# Mutating an antibody Fv against a Comamonas helix-turn-helix protein, round by round

Target, a helix-turn-helix protein from Comamonas: MIETPFQKHSDTSRSAAEAIADVAHTFKAKVLDAIQKAGVHGMTDEECARQLLLDPNTQRPRRVKLVEEKLVVDSGQRRKTLGGRNAIVWVSAQFKGNA

Starting antibody Fv, heavy and light chains, each numbered sequentially from its first residue: VH: EVQLQESGPSLVKPSQTLSLTCSVTGDTSGEPYWSWIRKFPGNKLEYMGYINILGYTDYHPSLKSRISITRDTSKNQYYLQLNSVTTEDTATYYCASSGLTVWGAGTTVTVSS VL: DIVLTQSPATLSVTPGDSVSLSCRASQSVGRKLHWYQQKSHESPRLLIKYASELASGIPSRFSGSGSGTDFTLSINSVETEDFGMYFCQQDKQPIDTFGGGTKLEIK

Here is the predicted structure of the unmutated complex.
């Protein structure tokens, strides 16, 4: 089943800026959830965008923010993209391991 | 806006455990992690580590054998524990919000016999 | 470990002078380089984030530039309240590191 992005909510009393912020927050939540469910295997940006049916320019900024928030971290692993380039494998912070 | 305040002893003996509390007030929504930083005599800053909203921590490699950062989310308090202190742990200790944007007032801890 | 080297260690100036403070990283941090001010008996204050973005409430006489390994904090027309310590910090690689600081003092 193809998943659609989370629809903006129906609260018409809210400003356009608040509605845009809500949609962006929902995408961030979906990206985090997908990476968390991937466990120790993790996800590259390409894998995450494909699974969520998100444009790379939508997925990548959310993953960047999650890294800034220390919720998602570089696993140290790399996997190849469809284009043959090595990409960082991202994991939820809980899978970084006990060092 | 958040406000942070460190508290704890100002004097600790060598080999003992240093325990500090960061008390946070204000709107904490949107803060994904909290940090501890210290400033040594001579103005050198060291990032000690953080705890995120999922409860996961990461620490400075030189400290990780003896540091613990914990929290009580019901009290909006974050705790630093540093075991087996030496005089080299004498410093001013700060807690800070995400991105080190808001810092507490700092608390000076002297490790001395 | 990423080492940040700040220079000069001390910079003596007269109010009204314009100054530049240097921070060099031992390896690339991209734009993940931030600047803090610490005056006597105060906590550090964020001045610049991501190399060049002014933090909230910071006067426009402060500016930042650079990327990769070489970064500069500039103060156009230093004011008396600007004297104190200045630190750079990177968060490209965990765990964050700080530079050794530059003291800005009155001549």
């Amino acid at each position: 089943m193809i998943e659609t992005p989370f629809q903006k909510h129906s609260d018409t009393s809210r400003s356009a800026a608040e509605a845009i912020a809500d949609v962006a927050h929902t995408f961030k939540a979906k990206v985090l959830d997908a990476i968390q469910k991937a466990g120790v295997h993790g996800m590259t940006d390409e894998e995450c965008a494909r699974q969520l049916l998100l444009d790379p320019n939508t997925q990548r900024p959310r993953r960047v923010k999650l890294v800034e928030e220390k919720l998602v971290v570089d696993s140290g692993q790399r996997r190849k993209t469809l284009g043959g380039r090595n990409a960082i494998v991202w994991v939820s912070a809980q899978f970084k391991g006990n060092a | 806006e958040v406000q942070l305040q460190e508290s704890g002893p100002s004097l600790v003996k060598p080999s003992q455990t240093l325990s500090l509390t960061c008390s946070v007030t204000g709107d904490t929504s949107g803060e994904p992690y909290w940090s501890w930083i210290r400033k040594f005599p001579g103005n050198k800053l060291e990032y000690m580590g953080y705890i995120n909203i999922l409860g996961y921590t990461d620490y400075h490699p030189s400290l990780k054998s003896r540091i613990s950062i914990t929290r009580d989310t019901s009290k909006n308090q974050y705790y630093l524990q540093l075991n087996s202190v030496t005089t080299e742990d004498t410093a001013t200790y700060y807690c800070a919000s995400s991105g080190l944007t808001v810092w507490g007032a700092g608390t000076t801890v002297t490790v001395s016999s | 470990d990423i080492v940040l080297t700040q220079s000069p260690a001390t910079l003596s100036v007269t109010p009204g002078d314009s100054v530049s403070l240097s921070c060099r990283a031992s390896q690339s941090v991209g734009r993940k380089l931030h600047w803090y001010q610490q005056k006597s008996h105060e906590s550090p204050r964020l001045l610049i984030k991501y190399a060049s973005e002014l933090a909230s409430g910071i006067p426009s006489r402060f500016s930042g530039s650079g990327s990769g390994t070489d970064f500069t904090l500039s103060i156009n027309s230093v004011e008396t309240e600007d004297f104190g310590m200045y630190f750079c910090q990177q968060d490209k690689q965990p765990i964050d590191t700080f530079g050794g600081g530059t003291k800005l003092e009155i001549k």

Everything below, structures and outcomes alike, was computed by a structure prediction model, and none of it has been tested at the bench.

## Round 1: heavy N52W

The starting Fv was the first reference. Its heavy Asn52, in CDR-H2, used its side chain to hydrogen-bond to the backbone of the target's Lys70. This mutation put a tryptophan there.

Swapped into the reference, N52W was predicted to impair binding severely, so the reference stayed as it was. The model could no longer place the interface with confidence, which leaves no new contacts to read. A likely reason is that Trp is far bulkier than Asn and lacks the amide group that had been bonding to Lys70.

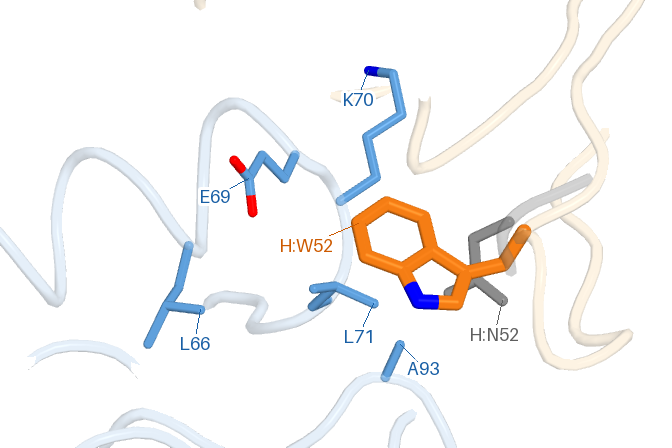
Close-up of heavy N52W laid onto the earlier design's pose, with the old side chain in gray, the new one in orange and target residues Leu66, Glu69, Lys70, Leu71 and Ala93 in blue. Throughout, dashed lines are the polar contacts of just the one model drawn; the discussion ignores those that don't recur across predictions.

## Round 2: heavy Y33E

Heavy Tyr33 sits in CDR-H1, where its ring lay against the target's Glu69 and Lys70. Here it became a glutamate.

With Y33E, the predicted hold of the binder on the target loosened dramatically, and the mutation was dropped. Again the modelled complex lost any trustworthy arrangement. Glu gives up the aromatic surface and brings a negative charge close to Glu69, which is also negative. Either could plausibly hurt.

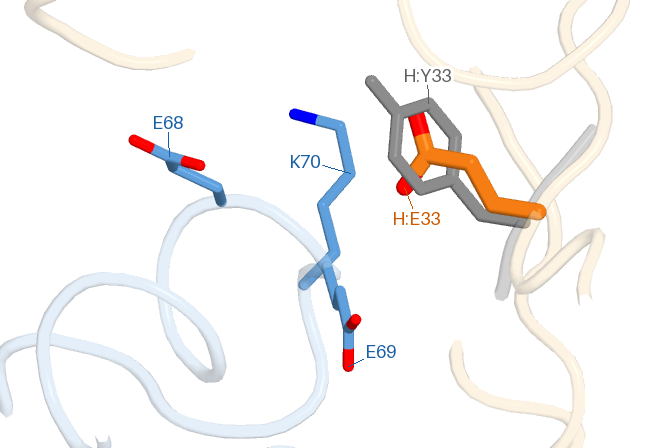
Close-up of heavy Y33E laid onto the earlier design's pose, with target residues Glu68, Glu69 and Lys70.

## Round 3: heavy P32I

Next door in CDR-H1, heavy Pro32 rested against the target's Glu69. The mutation exchanged it for isoleucine, another nonpolar residue but a larger one.

According to the prediction, the P32I variant bound the target far worse than the reference, which therefore stood. No reliable interface came out of the model. Since both residues are nonpolar, the extra bulk of Ile is the more natural suspect, though with no dependable pose this remains a guess.

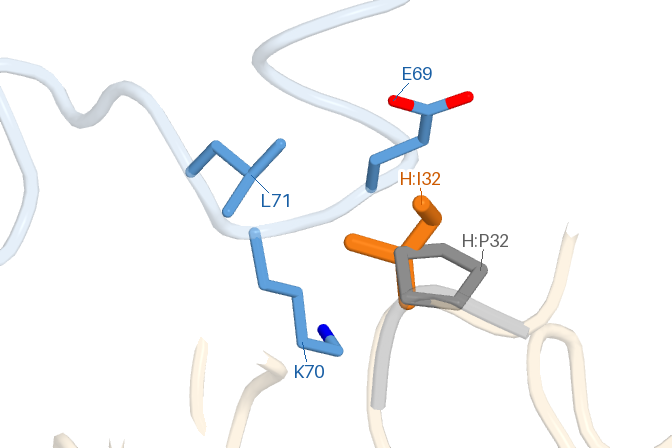
Close-up of heavy P32I laid onto the earlier design's pose, with target residues Glu69, Lys70 and Leu71.

## Round 4: heavy Y33S

This round went back to heavy Tyr33, still touching Glu69 and Lys70 in the reference, and cut it down to serine. Serine keeps a hydroxyl but has no ring.

For the binder in complex with the target, Y33S was predicted to be a strongly affinity-reducing change, and it was not kept. The model offered no settled position for the variant. Serine is uncharged, so charge repulsion can't be the explanation this time. Losing the large aromatic side chain probably is.

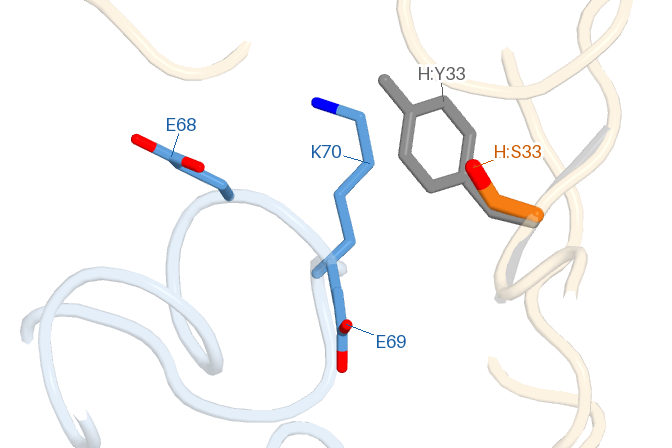
Close-up of heavy Y33S laid onto the earlier design's pose, with target residues Glu68, Glu69 and Lys70.

## Round 5: heavy G99S/T101D

Both mutations fell in CDR-H3. Neither heavy Gly99 nor heavy Thr101 had a lasting contact with the target in the reference.

The G99S/T101D variant was built from the reference. Toward the target, it was predicted to be neither stronger nor weaker, and the reference was left unchanged. Ser99 and Asp101 made no lasting contact either. The simplest inference is that these two positions sit too far from the target for their side chains to matter much.

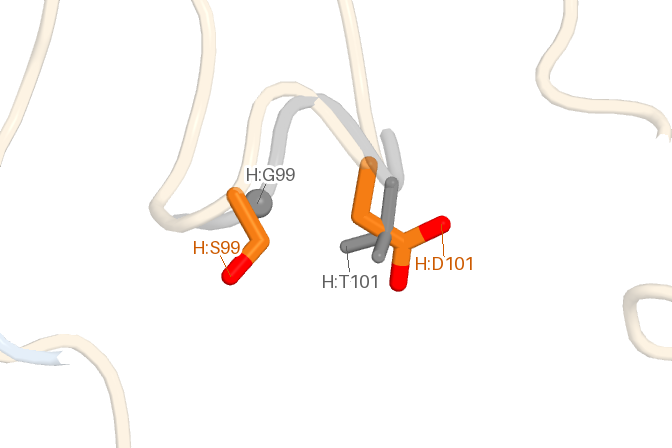
Close-up of heavy G99S/T101D, where no target residue is close enough to be drawn.

## Round 6: light Y50R

Light Tyr50, in CDR-L2, packed against the target's Glu68 and hydrogen-bonded to it. The mutation replaced it with arginine, trading a neutral ring for a long, positively charged chain.

Swapped into the reference, light Y50R was predicted to boost binding, and the variant became the new reference. Oddly, Arg50 showed no stable contact in the model, so the contacts alone don't account for the gain. A positive charge in the neighborhood of the acidic Glu68 is a reasonable, unproven explanation.

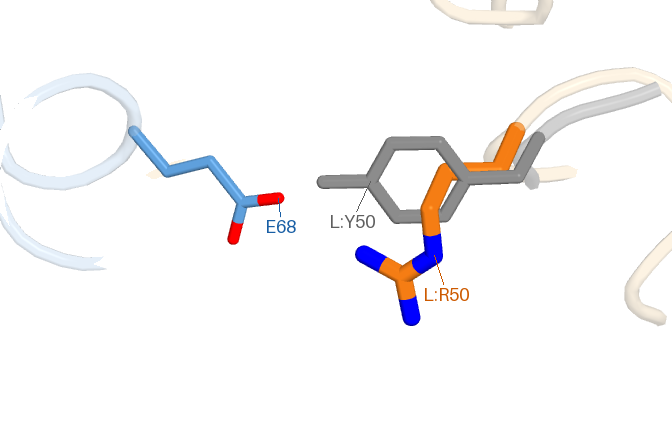
Close-up of light Y50R, with target residue Glu68.

## Round 7: heavy Y33D/light D96E

Two mutations were made together. Heavy Tyr33 still lay on Glu69 and Lys70, and it became aspartate. Light Asp96, in CDR-L3, formed a salt bridge with the target's Lys70 in the reference, and it became glutamate, which has the same charge on a longer chain.

With this pair, the computed hold of the binder on the target loosened drastically, so neither mutation was carried forward. The model gave no believable placement for either new side chain. Asp33 raises the same concerns as Glu33 did, namely a lost ring and a negative charge near Glu69. The share due to light D96E can't be separated out.

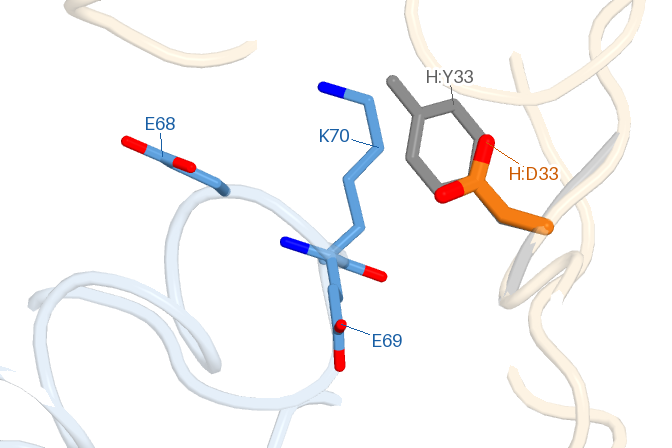
Close-up of heavy Y33D laid onto the earlier design's pose, with target residues Glu68, Glu69 and Lys70.

## Round 8: heavy Y33F/I53V/D58R

Three heavy-chain mutations came at once. Tyr33 contacted Glu69 and Lys70. In CDR-H2, Ile53 just reached the target's Leu71, and Asp58 made only light contact with Lys96 in this reference.

According to the prediction, the triple variant bound the target far worse than the reference, which was retained. Yet the contacts hardly moved: Phe33 covered the same two residues, Val53 still grazed Leu71, and Arg58 came near Lys96 and Asn98. The clearest chemical problem is D58R, which sets a positive charge beside the positive Lys96 where there had been an attractive negative one. That is an inference, since none of the three was tested alone.

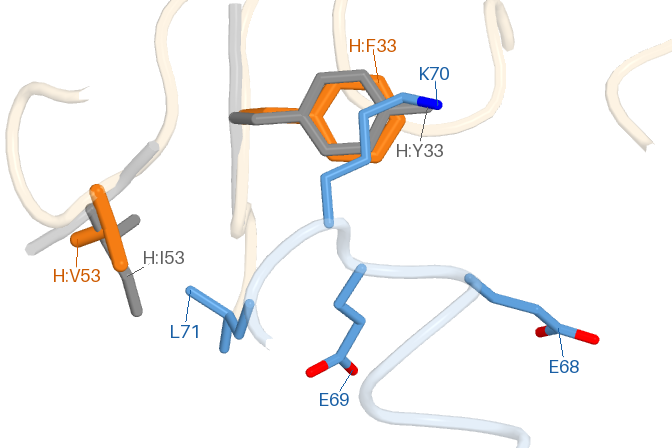
Close-up of heavy Y33F/I53V, with target residues Glu68, Glu69, Lys70 and Leu71.

## Round 9: heavy Y33A/S98Q/light K92Y

Heavy Tyr33, on Glu69 and Lys70, was trimmed to alanine. Heavy Ser98 in CDR-H3 and light Lys92 in CDR-L3, neither with a steady target contact, became glutamine and tyrosine.

For the binder in complex with the target, this combination was predicted to be a heavily affinity-reducing change, and the reference held. No confident arrangement survived for any of the three. Y33A removes the ring, as Y33S did, so it is a sensible suspect, but the other two may have contributed.

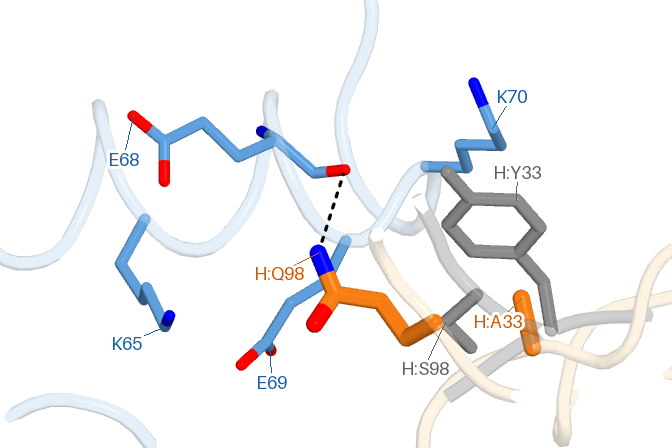
Close-up of heavy Y33A/S98Q, with target residues Lys65, Glu68, Glu69 and Lys70.

## Round 10: heavy Y33W

Heavy Tyr33, still against Glu69 and Lys70, was exchanged for tryptophan, a larger aromatic, with nothing else altered.

The Y33W variant was built from the reference. Toward the target, it was predicted to be the weaker binder, though without the collapse seen for Glu or Ser, and it was set aside. Trp33 touched Glu69 and Lys70 and added Glu68, so the contact list doesn't explain the loss. Perhaps the bigger ring system fits less comfortably in this spot.

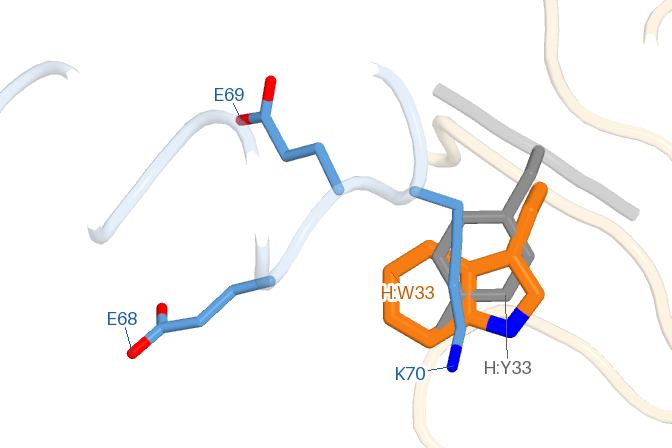
Close-up of heavy Y33W, with target residues Glu68, Glu69 and Lys70.

## Round 11: heavy L54F/Y56V

Both positions are in CDR-H2. Heavy Leu54 packed on the target's Leu71, while heavy Tyr56 packed on Gln94 and hydrogen-bonded to it. They became phenylalanine and valine.

Swapped into the reference, the L54F/Y56V change was predicted to boost binding, and it was adopted as the new reference. Phe54 stayed on Leu71, and Val56 gave up the hydrogen bond but now lay against both Ala93 and Gln94. Elsewhere, heavy Pro32 reached Leu71, and light Arg50 formed a salt bridge with Glu68 while sitting near Lys65, which shares its positive charge. More nonpolar contact may be behind the gain, but the two mutations can't be credited separately.

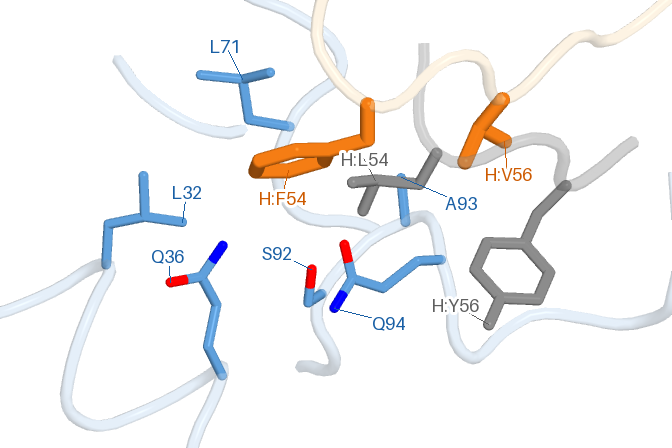
Close-up of heavy L54F/Y56V, with target residues Leu32, Gln36, Leu71, Ser92, Ala93 and Gln94.

## Round 12: heavy Y50F

Heavy Tyr50, in CDR-H2, packed on the target's Lys70. Changing it to phenylalanine removes only the hydroxyl.

With Y50F, the predicted hold of the binder on the target was essentially unchanged, so the reference stayed put with Tyr50. Phe50 covered Lys70 just as Tyr had. The ring seems to do the work here, with the hydroxyl adding little.

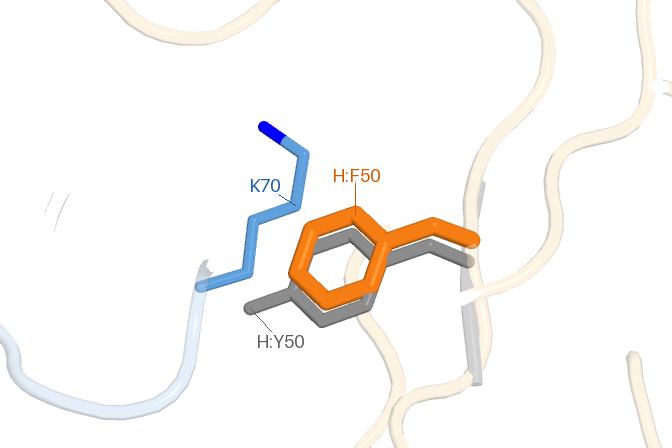
Close-up of heavy Y50F, with target residue Lys70.

## Round 13: heavy P32A/Y50F/light Q93P

Y50F returned with two companions. Heavy Pro32 now touched Glu69 and Leu71, and it became alanine. Light Gln93, in CDR-L3, had no steady target contact, and it became proline.

According to the prediction, this variant bound the target better than the reference, and all three mutations were carried forward. Ala32 kept both of its neighbors, Phe50 stayed on Lys70, and Pro93 remained out of contact. Y50F had been neutral by itself in this same background, so the gain more likely came from P32A, light Q93P or the combination. The contacts don't say which.

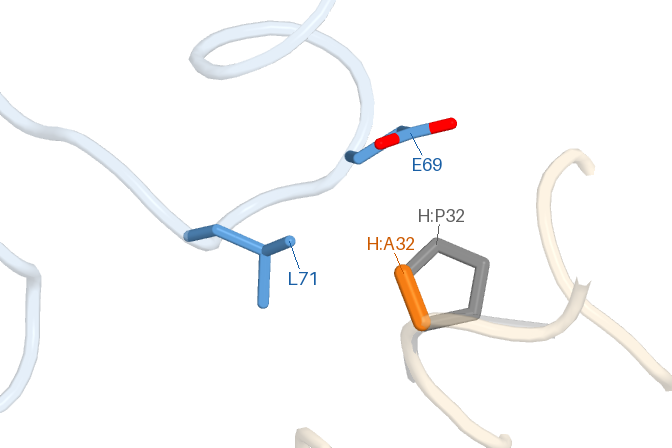
Close-up of heavy P32A, with target residues Glu69 and Leu71.

## Round 14: heavy F50Y/V56L

One mutation put back the original Tyr at heavy position 50, where Phe lay on Lys70. The other enlarged heavy Val56, which sat against Ala93 and Gln94, to leucine.

For the binder in complex with the target, F50Y/V56L was predicted to be a sharply affinity-reducing change, and the reference was kept. Tyr50 and Leu56 held the same contacts as the residues they replaced, but nearby Phe54 lost its contact with Gln94. The bulkier Leu56 may have disturbed that neighbor. Tyr and Phe had been interchangeable at position 50 before, although in a slightly different background.

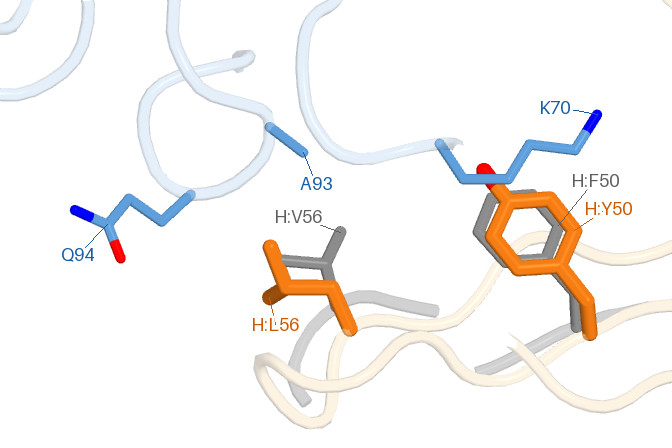
Close-up of heavy F50Y/V56L, with target residues Lys70, Ala93 and Gln94.

## Round 15: heavy N52L/light R50Y

Heavy Asn52 hydrogen-bonded to the Lys70 backbone and also packed on Leu71. It became leucine. Light Arg50, in its salt bridge with Glu68 and close to Lys65, went back to the original tyrosine.

The N52L/light R50Y variant was built from the reference. Toward the target, it was predicted to be by far the weaker binder, and both mutations were discarded. The model found no dependable pose. Leu can't make the side-chain hydrogen bond that Asn did, and Tyr gives up the positive charge facing Glu68. Both losses could matter, and the pair doesn't separate them.

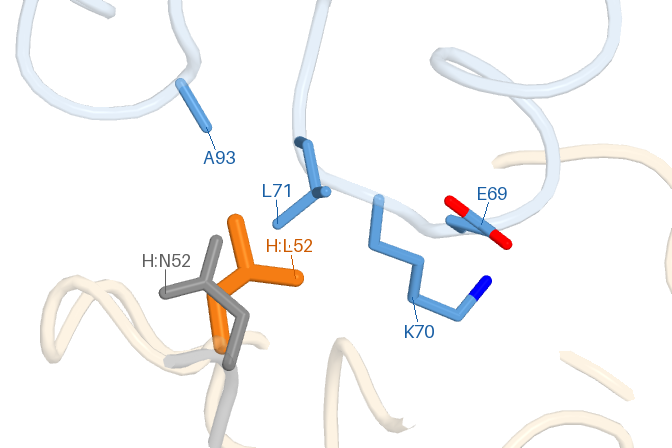
Close-up of heavy N52L laid onto the earlier design's pose, with target residues Glu69, Lys70, Leu71 and Ala93.

## Round 16: heavy N52Y/F54Y

Heavy Asn52, with the same bond to Lys70 and packing on Leu71, became tyrosine. So did heavy Phe54, which was nestled among the target's Leu32, Leu71 and Gln94.

Swapped into the reference, N52Y/F54Y was predicted to impair binding severely, and the reference stood. Once more the interface could not be placed reliably. Tyr52 is much bulkier than Asn, and Tyr54 adds a polar hydroxyl where Phe had leucines for company. The first looks the more serious, given what Trp did at position 52, but that is a judgment, not a demonstration.

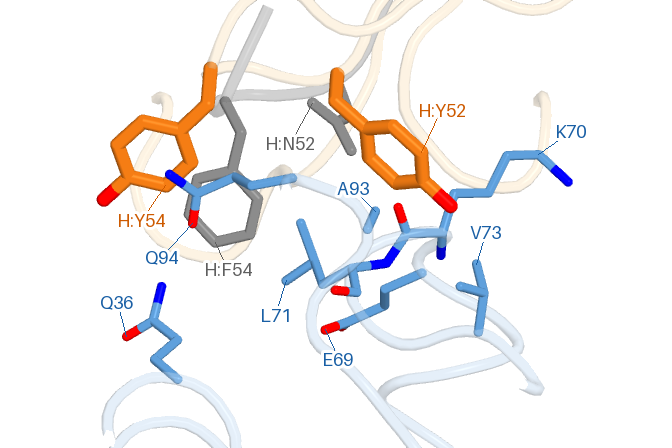
Close-up of heavy N52Y/F54Y laid onto the earlier design's pose, with target residues Gln36, Glu69, Lys70, Leu71, Val73, Ala93 and Gln94.

## The best design

The variant from Round 13 finished as the overall best, predicted to bind far better than the starting Fv. It carries heavy P32A, Y50F, L54F and Y56V, plus light Y50R and Q93P.

Final antibody Fv, heavy and light chains: VH: EVQLQESGPSLVKPSQTLSLTCSVTGDTSGEAYWSWIRKFPGNKLEYMGFINIFGVTDYHPSLKSRISITRDTSKNQYYLQLNSVTTEDTATYYCASSGLTVWGAGTTVTVSS VL: DIVLTQSPATLSVTPGDSVSLSCRASQSVGRKLHWYQQKSHESPRLLIKRASELASGIPSRFSGSGSGTDFTLSINSVETEDFGMYFCQQDKPPIDTFGGGTKLEIK

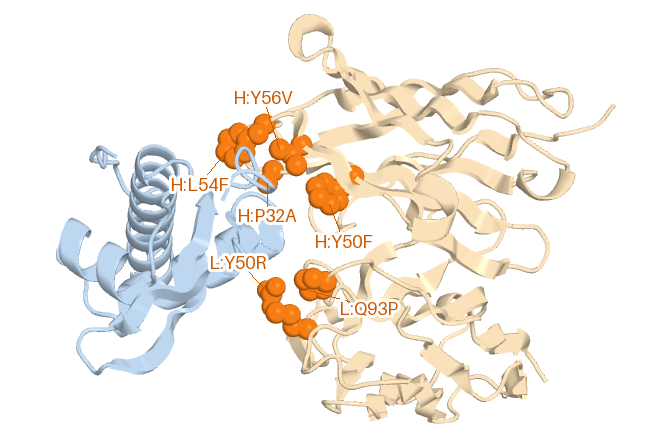
The whole final complex, with the target in pale blue, the binder in pale orange and the side chains that differ from the start as orange spheres.

## What this target wants from a binder

The predictions favor a binder that centers on the target's Glu68 to Leu71 stretch and reaches across to Ala93, Gln94 and Lys96. Most of that work falls to heavy CDR-H1 and CDR-H2.

Heavy 33 favors Tyr. Glu and Ser failed badly alone, Trp was milder but still worse, and Asp, Ala and Phe appeared only in losing combinations, so Phe has not had a fair test. Heavy 52 favors Asn, whose side chain bonds to the Lys70 backbone. Trp failed alone, and Leu and Tyr failed in company.

Heavy 32 seems to want something small: Ala was part of a gain, while the bulkier Ile was costly. Heavy 50 wants an aromatic ring over Lys70, with Phe and Tyr about equal when compared directly. Heavy 54 and 56 did well as Phe and Val, which suit the nonpolar surface of Leu32, Leu71 and Ala93. Enlarging Val56 to Leu is risky, though that result came with a second mutation.

Charge deserves attention at the edges. Light 50 favors Arg near Glu68, and heavy 58 probably should stay Asp opposite Lys96. Avoid acidic residues at heavy 33, near Glu69, and be wary of a positive one at heavy 58. Heavy 99 and 101 look tolerant, at least to the pair tried, and offer little leverage on their own.